Mutating a nanobody against the flagellar rod protein FlgC

The surface covered by this nanobody was a largely helical patch of FlgC, a protein of the bacterial flagellar basal-body rod. Methionines and other nonpolar side chains ran along it, interspersed with polar and charged groups, and a short stretch of loop lay at one end.

Target sequence: MDRFSTLDAAASGMSANRMWLDIIAANMANAQTSVDPGEDGYRAQRPIFQAMVDEEMKVRGVTIDRFEQSQEDCRQEYIPGHKQADENGMVTFSNVNVMHEMADMLVAQRAFEANATVFESAKDGAMRLIQLLQA

Starting nanobody sequence: QVQLVESGGGLVQAGGSLRLSCAASGYSISDMVMGWYRQAPGKERELVAGITSGGGTTYYADSVKGRFTISRDNAKNTVYLQMNSLKPEDTAVYYCAAFGIDGGYEEYWGQGTQVTVSS

Modelled complex:
């Protein structure tokens, strides 16, 4: 009966996926960000997930180890009147792929909700056990 | 295999309206992110609008914000783009796209429908 370990695992999953949702929001907020000529555009951030393991190498949850920037080329658009246009009329924007970010948002939201459901079930079970022991 | 078929394109005067439809078959789009892209001659394809599976999040390119509305009807397996206050610069081939979340961002594309806005 390891309800407290289940609580910790579910809480870690909620925390990791909420952080992922925040990263997605930051990426989407910068999807149309442009930069001065010669500068690199905003680059989408990607979380790298890591399993949390116990001394017996049994998985006990998940965390985000670090963030990495996407290495794809930033988008170029021909807008000669733009104040950040270069000599050729080209403006550099981000490398954010909005549709991929929206797909990731669905994955992260579903994972968060699944962990929240597990957390509430484990919490209810632990509270019932405590009440029985006090009776 | 998901198949996407766009309709509703055509010739319209500046200031007019068109409603594009994208009917999907061969797979349910209820779990997919749907989008409309456009490509004008000599330009790269650009995302115009996107919508999540539940419709809770939408995205619009700055050039169309306030004029275009994306919507979906999962029961009809269809996505719409309502285009109002059309401008000549909206002239392009419009493509419907579906993005799955299984297996690393699988992409499905329609064949496109032409929208021409005369001044």
């Amino acid at each position: 009966m390891d309800r407290f370990s289940t609580l910790d695992a579910a809480a870690s999953g909620m925390s990791a996926n909420r952080m992922w949702l925040d990263i997605i929001a930051a990426n989407m907020a910068n999807a149309q960000t442009s930069v001065d000529p010669g500068e690199d555009g905003y680059r989408a951030q990607r979380p790298i997930f890591q399993a949390m393991v116990d001394e017996e190498m049994k998985v006990r949850g998940v965390t985000i180890d670090r963030f990495e920037q996407s290495q794809e080329d930033c988008r170029q658009e021909y807008i000669p009147g733009h104040k950040q246009a270069d000599e050729n009329g080209m403006v550099t924007f981000s490398n954010v792929n909005v549709m991929h970010e929206m797909a990731d948002m669905l994955v992260a939201q579903r994972a968060f909700e699944a962990n929240a459901t597990v957390f509430e079930s484990a919490k209810d079970g632990a509270m019932r056990l405590i009440q029985l022991l006090q009776a | 295999q998901v198949q996407l078929v766009e309709s509703g394109g055509g010739l319209v005067q500046a200031g007019g309206s068109l409603r594009l439809s994208c009917a999907a078959s061969g797979y349910s789009i209820s779990d997919m992110v749907m989008g409309w892209y456009r490509q004008a001659p000599g330009k790269e394809r650009e995302l115009v609008a996107g919508i999540t599976s539940g419709g809770g999040t939408t995205y619009y390119a700055d050039s169309v914000k306030g004029r275009f509305t994306i919507s979906r009807d999962n029961a009809k397996n269809t996505v719409y783009l309502q285009m109002n206050s059309l401008k000549p610069e909206d002239t392009a081939v419009y493509y419907c796209a579906a993005f799955g979340i299984d297996g690393g961002y699988e992409e499905y594309w329609g064949q496109g429908t032409q929208v021409t806005v005369s001044s």

All structures and changes in binding described here came from computation, and none was measured. Residues are numbered sequentially along each chain, not by an antibody convention.

In the starting model, the nanobody's Val33 in CDR1 lay against target Met99, Met102, Ala103 and Leu106, while its Asp31 formed a salt bridge with target Arg110. CDR2 reached from the target helix to the loop at Ala31 and Gln32, CDR3 covered target residues from Met99 to Val107, and the framework also took part. Each variant was compared with its parent, the best design at that point.

1. The mutation G35D placed aspartate in CDR1, where Gly35 had only grazed target Met99. A first assessment predicted that it would hurt binding severely. No reliable pose emerged, so the aspartate's contacts were unknown. A charged group probably had neither room nor a polar partner so near the methionine. The starting design remained the parent.

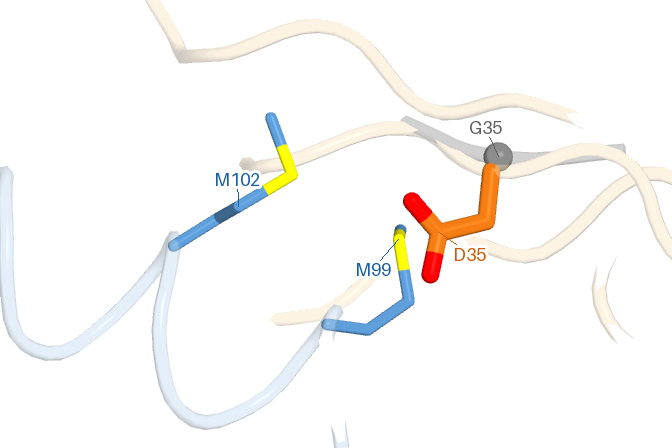
G35D is laid onto the parent's pose, with the old residue in gray, the new side chain in orange, and target Met99 and Met102 in blue. Each close-up shows one of several predicted models, with close polar atoms joined by dashes; the discussion ignores those that don't recur across predictions.

2. Y105Q replaced a CDR3 tyrosine that rested against target His100, Ala103 and Asp104 and hydrogen-bonded to the last of these. The mutation was computed to be roughly neutral for binding. Glutamine made no lasting contact, and binder Ile101 lost target Val107, but binder Glu46 also ceased to lie near the like charge of target Glu77. Either the tyrosine contributed little or relief of that repulsion offset its loss. The parent was kept.

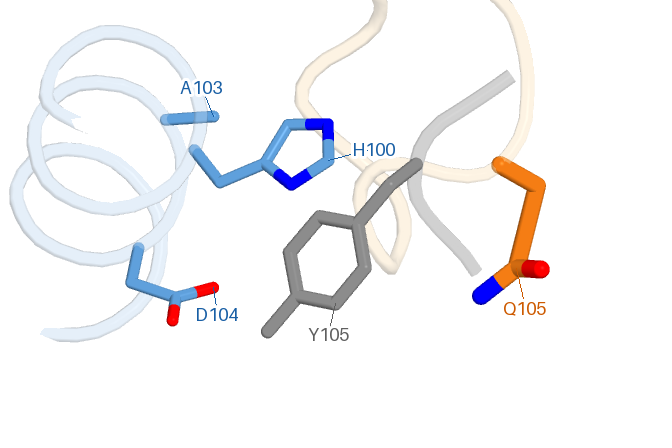
Y105Q is shown with target His100, Ala103 and Asp104.

3. G54L added a leucine side chain in CDR2, where Gly54 had made no consistent contact with the target. The predicted verdict on binding was favorable. Leu54 settled against target Leu106 and Gln109, while binder Val33 and Thr52 gave up their contacts with that target leucine. The gain plausibly came from covering helix surface that glycine could not reach. This variant became the parent.

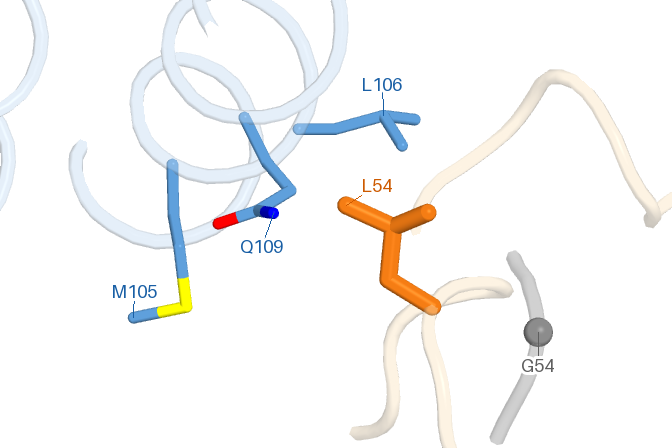
G54L is shown with target Met105, Leu106 and Gln109.

4. V33W put tryptophan in place of the CDR1 valine that sat among target Met99, Met102 and Ala103. The variant's modelled grip on the target loosened greatly, and it could not be placed with confidence. The indole ring was probably too large for a site where valine already met three target residues. The parent retained Val33.

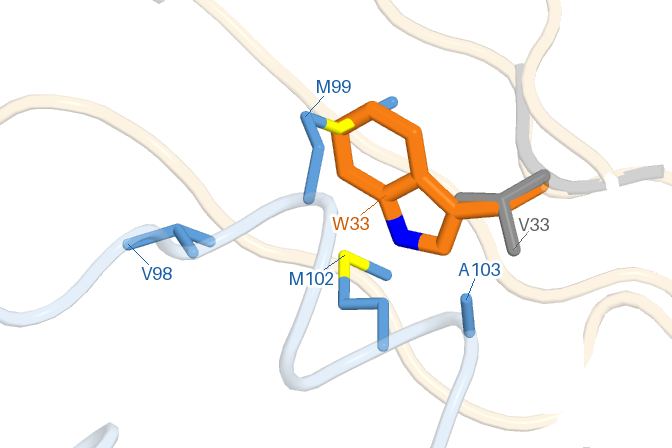
V33W is laid onto the parent's pose beside target Val98, Met99, Met102 and Ala103.

5. V33I lengthened the same valine, in contact with target Met99, Met102 and Ala103, by a single carbon. This variant was predicted to bind the target far worse. Isoleucine kept all three partners, but binder Leu54 lost target Gln109, and binder Tyr105 no longer packed against target Asp104. Even a little extra bulk at this central position may have shifted the surrounding loops, although the lost contacts seemed modest for so large an effect. The mutation was dropped.

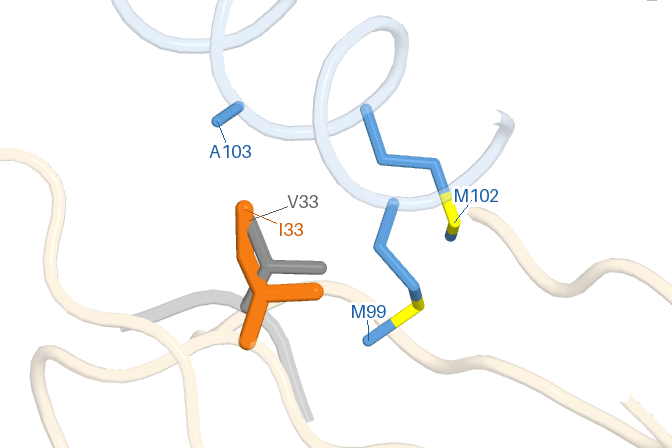
V33I is shown with target Met99, Met102 and Ala103.

6. Y59R exchanged a CDR2 tyrosine for arginine. In the parent, Tyr59 touched target Met28, Gln32, Val98 and Met102 and formed a hydrogen bond with that glutamine. The calculation suggested serious harm to binding and yielded no trustworthy pose. A flexible, charged side chain was presumably a poor substitute for a flat ring among mostly nonpolar neighbors. The parent was unchanged.

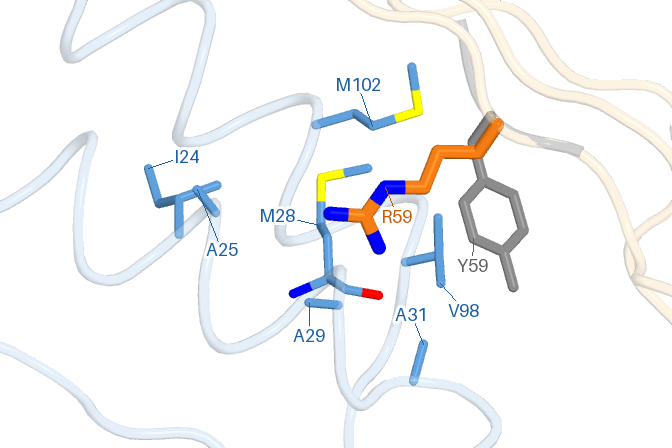
Y59R is laid onto the parent's pose among target residues including Met28, Ala31, Val98 and Met102.

7. L54S substituted serine for the CDR2 leucine that lay against target Leu106 and Gln109. The mutation was predicted to be strongly unfavorable for binding. Ser54 had no persistent partner on the target, just as glycine had had none. Taken together, the three residues tried here suggested that the benefit lay in leucine's reach and nonpolar surface, and that merely replacing glycine was insufficient. Leu54 stayed in the parent.

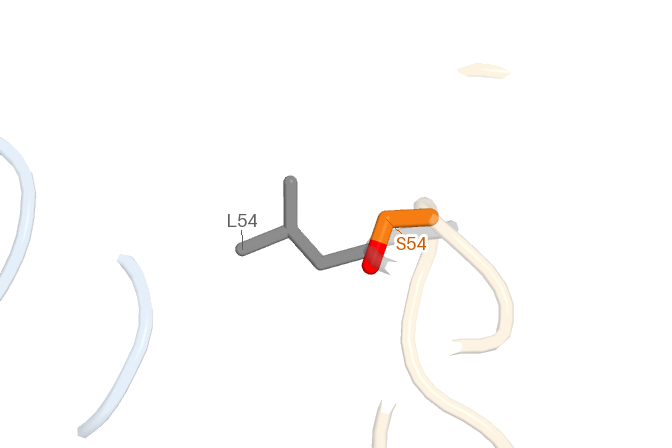
L54S is shown with the parent laid onto the variant's pose and no target residue near enough to be drawn.

8. S53R introduced arginine at a CDR2 serine that only brushed target Leu106 and Arg110. Here the computed verdict on binding was heavily unfavorable. The variant had no dependable pose from which to read contacts. Crowding was one possible cause, and repulsion between the new positive charge and target Arg110 was another. The mutation was not carried forward.

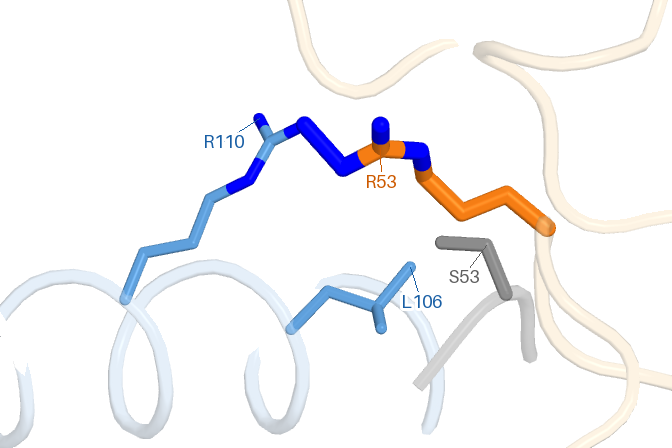
S53R is shown with target Leu106 and Arg110.

9. Y59S removed the ring of binder Tyr59, which spanned target Met28, Gln32, Val98 and Met102, while keeping a hydroxyl group. The predicted hold on the target weakened sharply, and the placement of the nanobody became uncertain. Serine was probably too short either to fill the space of the ring or to put its hydroxyl where tyrosine's had been. The parent was retained.

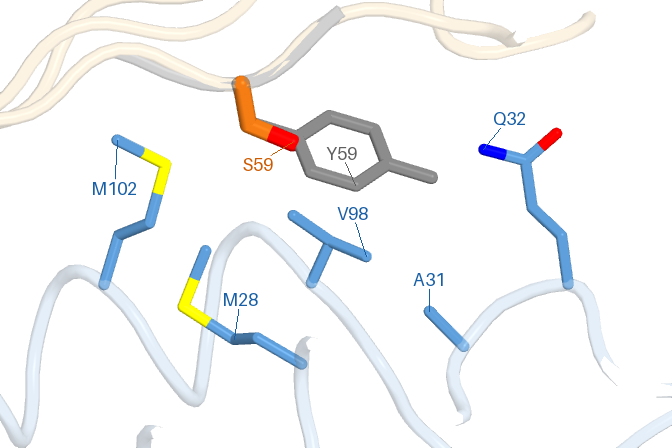
Y59S is laid onto the parent's pose beside target Met28, Ala31, Gln32, Val98 and Met102.

10. Y59L set an aliphatic side chain where the binder's tyrosine had met target Met28, Val98 and Met102 and hydrogen-bonded to target Gln32. The variant was expected to bind much more weakly than the parent. No convincing pose was found. Hydrophobic character alone was apparently not enough, perhaps because leucine lacks the length, flatness and polar tip of tyrosine. The variant was set aside.

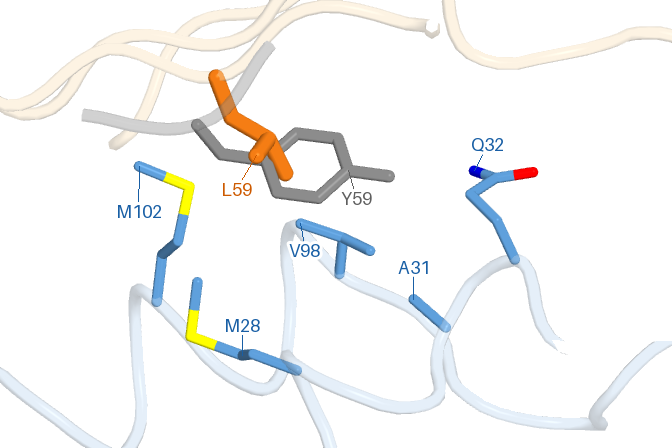
Y59L is shown with target Met28, Ala31, Gln32, Val98 and Met102.

11. Y59V put a short, branched residue in place of the same tyrosine, the neighbor of target Met28, Gln32, Val98 and Met102. In the model, this appeared to hurt binding greatly. Valine still reached target Val98 and Met102 but not Met28 or Gln32, and binder Asp62 lost both its packing and its backbone hydrogen bond with target Gln32. The tyrosine thus seemed to tie the nanobody to the target's helix and loop at once, which valine could not do. The parent stood.

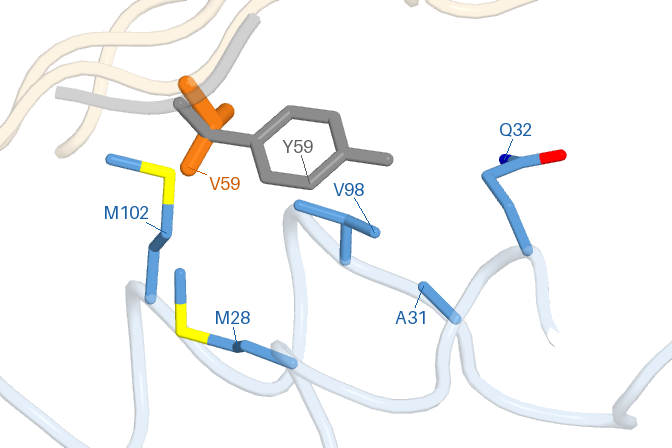
Y59V is shown with target Met28, Ala31, Gln32, Val98 and Met102.

12. T52I replaced a CDR2 threonine that leaned on target Met102. The mutation was predicted to be favorable for binding. Ile52 preserved that contact and added one with target Met105. Isoleucine branches at the same carbon as threonine but carries an ethyl group in place of the hydroxyl, so it probably offered the two methionines more nonpolar surface with little change in shape. The variant, bearing both G54L and T52I, became the parent.

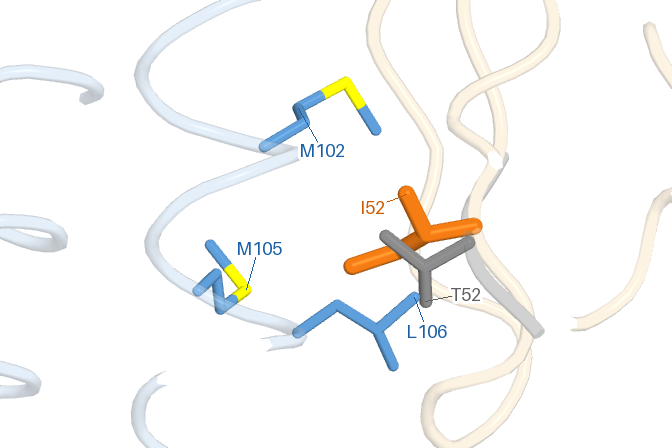
T52I is shown with target Met102, Met105 and Leu106.

13. F99I exchanged the CDR3 phenylalanine that lay against target Met99 and His100 for isoleucine. The computed verdict on binding was about neutral. Binder Ile99 kept only target Met99, and binder Tyr105 also lost target His100, whereas binder Ile101 gained a contact with target Arg110. These changes may have balanced, or packing against the histidine may have mattered little. The parent kept Phe99.

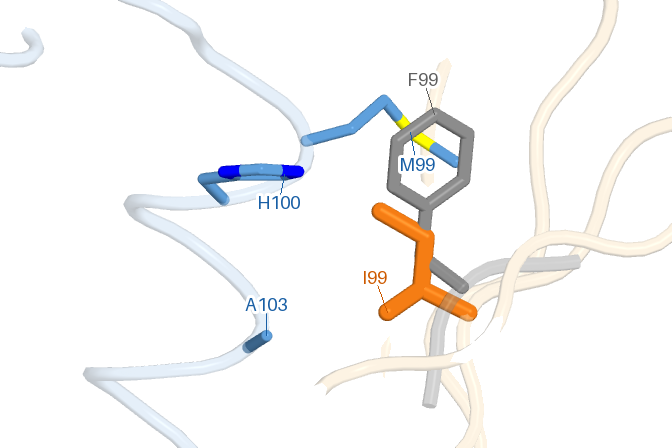
F99I is shown with target Met99, His100 and Ala103.

14. Y59E brought a negative charge to the site where binder Tyr59 contacted target Met28, Gln32, Val98 and Met102. The variant's predicted grip loosened markedly. Glutamate retained the three nonpolar partners but lost target Gln32 and its hydrogen bond, and in CDR3, Ile101 parted from target Ala103, Leu106 and Val107. A carboxylate was probably costly in these nonpolar surroundings, and the losses in CDR3 suggested a wider shift of the nanobody. The mutation was rejected.

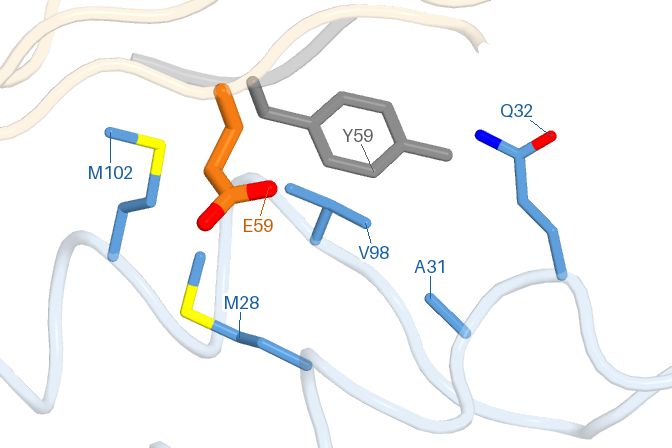
Y59E is shown with target Met28, Ala31, Gln32, Val98 and Met102.

15. D102P placed proline in CDR3, at an aspartate with no regular contact on the target. This variant was modelled as binding far less well. Proline likewise found no steady partner, but its neighbor, binder Ile101, lost its packing against target Ala103, Leu106 and Val107. Proline restricts the backbone and lacks an amide hydrogen, so it may have disturbed the loop shape that presented the isoleucine. The parent was kept.

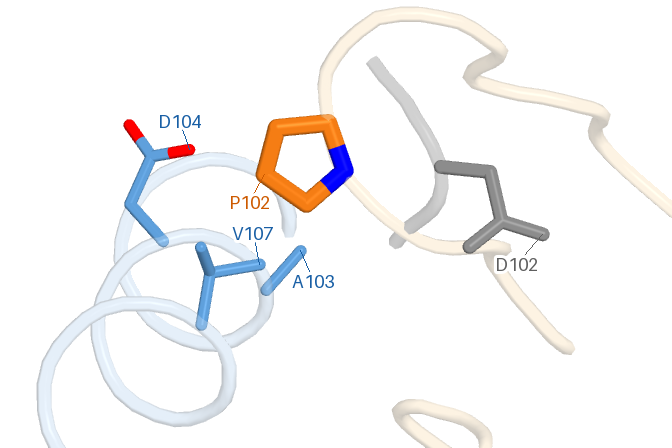
D102P is shown with target Ala103, Asp104 and Val107.

The best design overall carried T52I and G54L. It was predicted to bind far better than the starting nanobody, and its interface was modelled with moderate confidence.

Final nanobody sequence: QVQLVESGGGLVQAGGSLRLSCAASGYSISDMVMGWYRQAPGKERELVAGIISLGGTTYYADSVKGRFTISRDNAKNTVYLQMNSLKPEDTAVYYCAAFGIDGGYEEYWGQGTQVTVSS

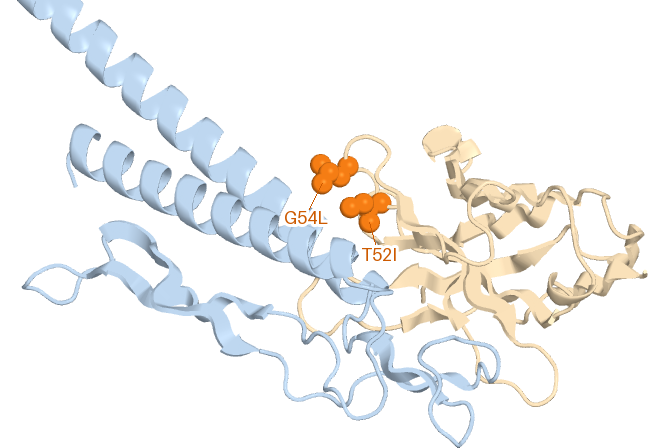
The whole final complex is shown with the target in pale blue, the nanobody in pale orange, and the side chains changed by T52I and G54L as orange spheres.

Against this face of FlgC, the predictions favored closely fitted nonpolar side chains along the methionine-rich helix. In CDR2, this meant isoleucine at binder position 52, against target Met102 and Met105, and leucine at position 54, which in the final model met target Met105 and Gln109. Binder position 59 called for tyrosine, which combined packing on target Met28, Val98 and Met102 with a hydrogen bond to target Gln32; none of the five replacements came close. Binder position 33, facing target Met99, Met102 and Ala103, favored valine over both larger residues tried. Binder Phe99 and Tyr105 each tolerated one substitution, while the salt bridge from binder Asp31 to target Arg110 was present in the final model but never tested by mutation.

The predictions argued against added bulk at binder position 33, aspartate at 35, arginine at 53, a small residue at 54 and loss of the tyrosine at 59. They also disfavored proline at binder position 102, most likely because CDR3 needed to hold Ile101 against the target helix.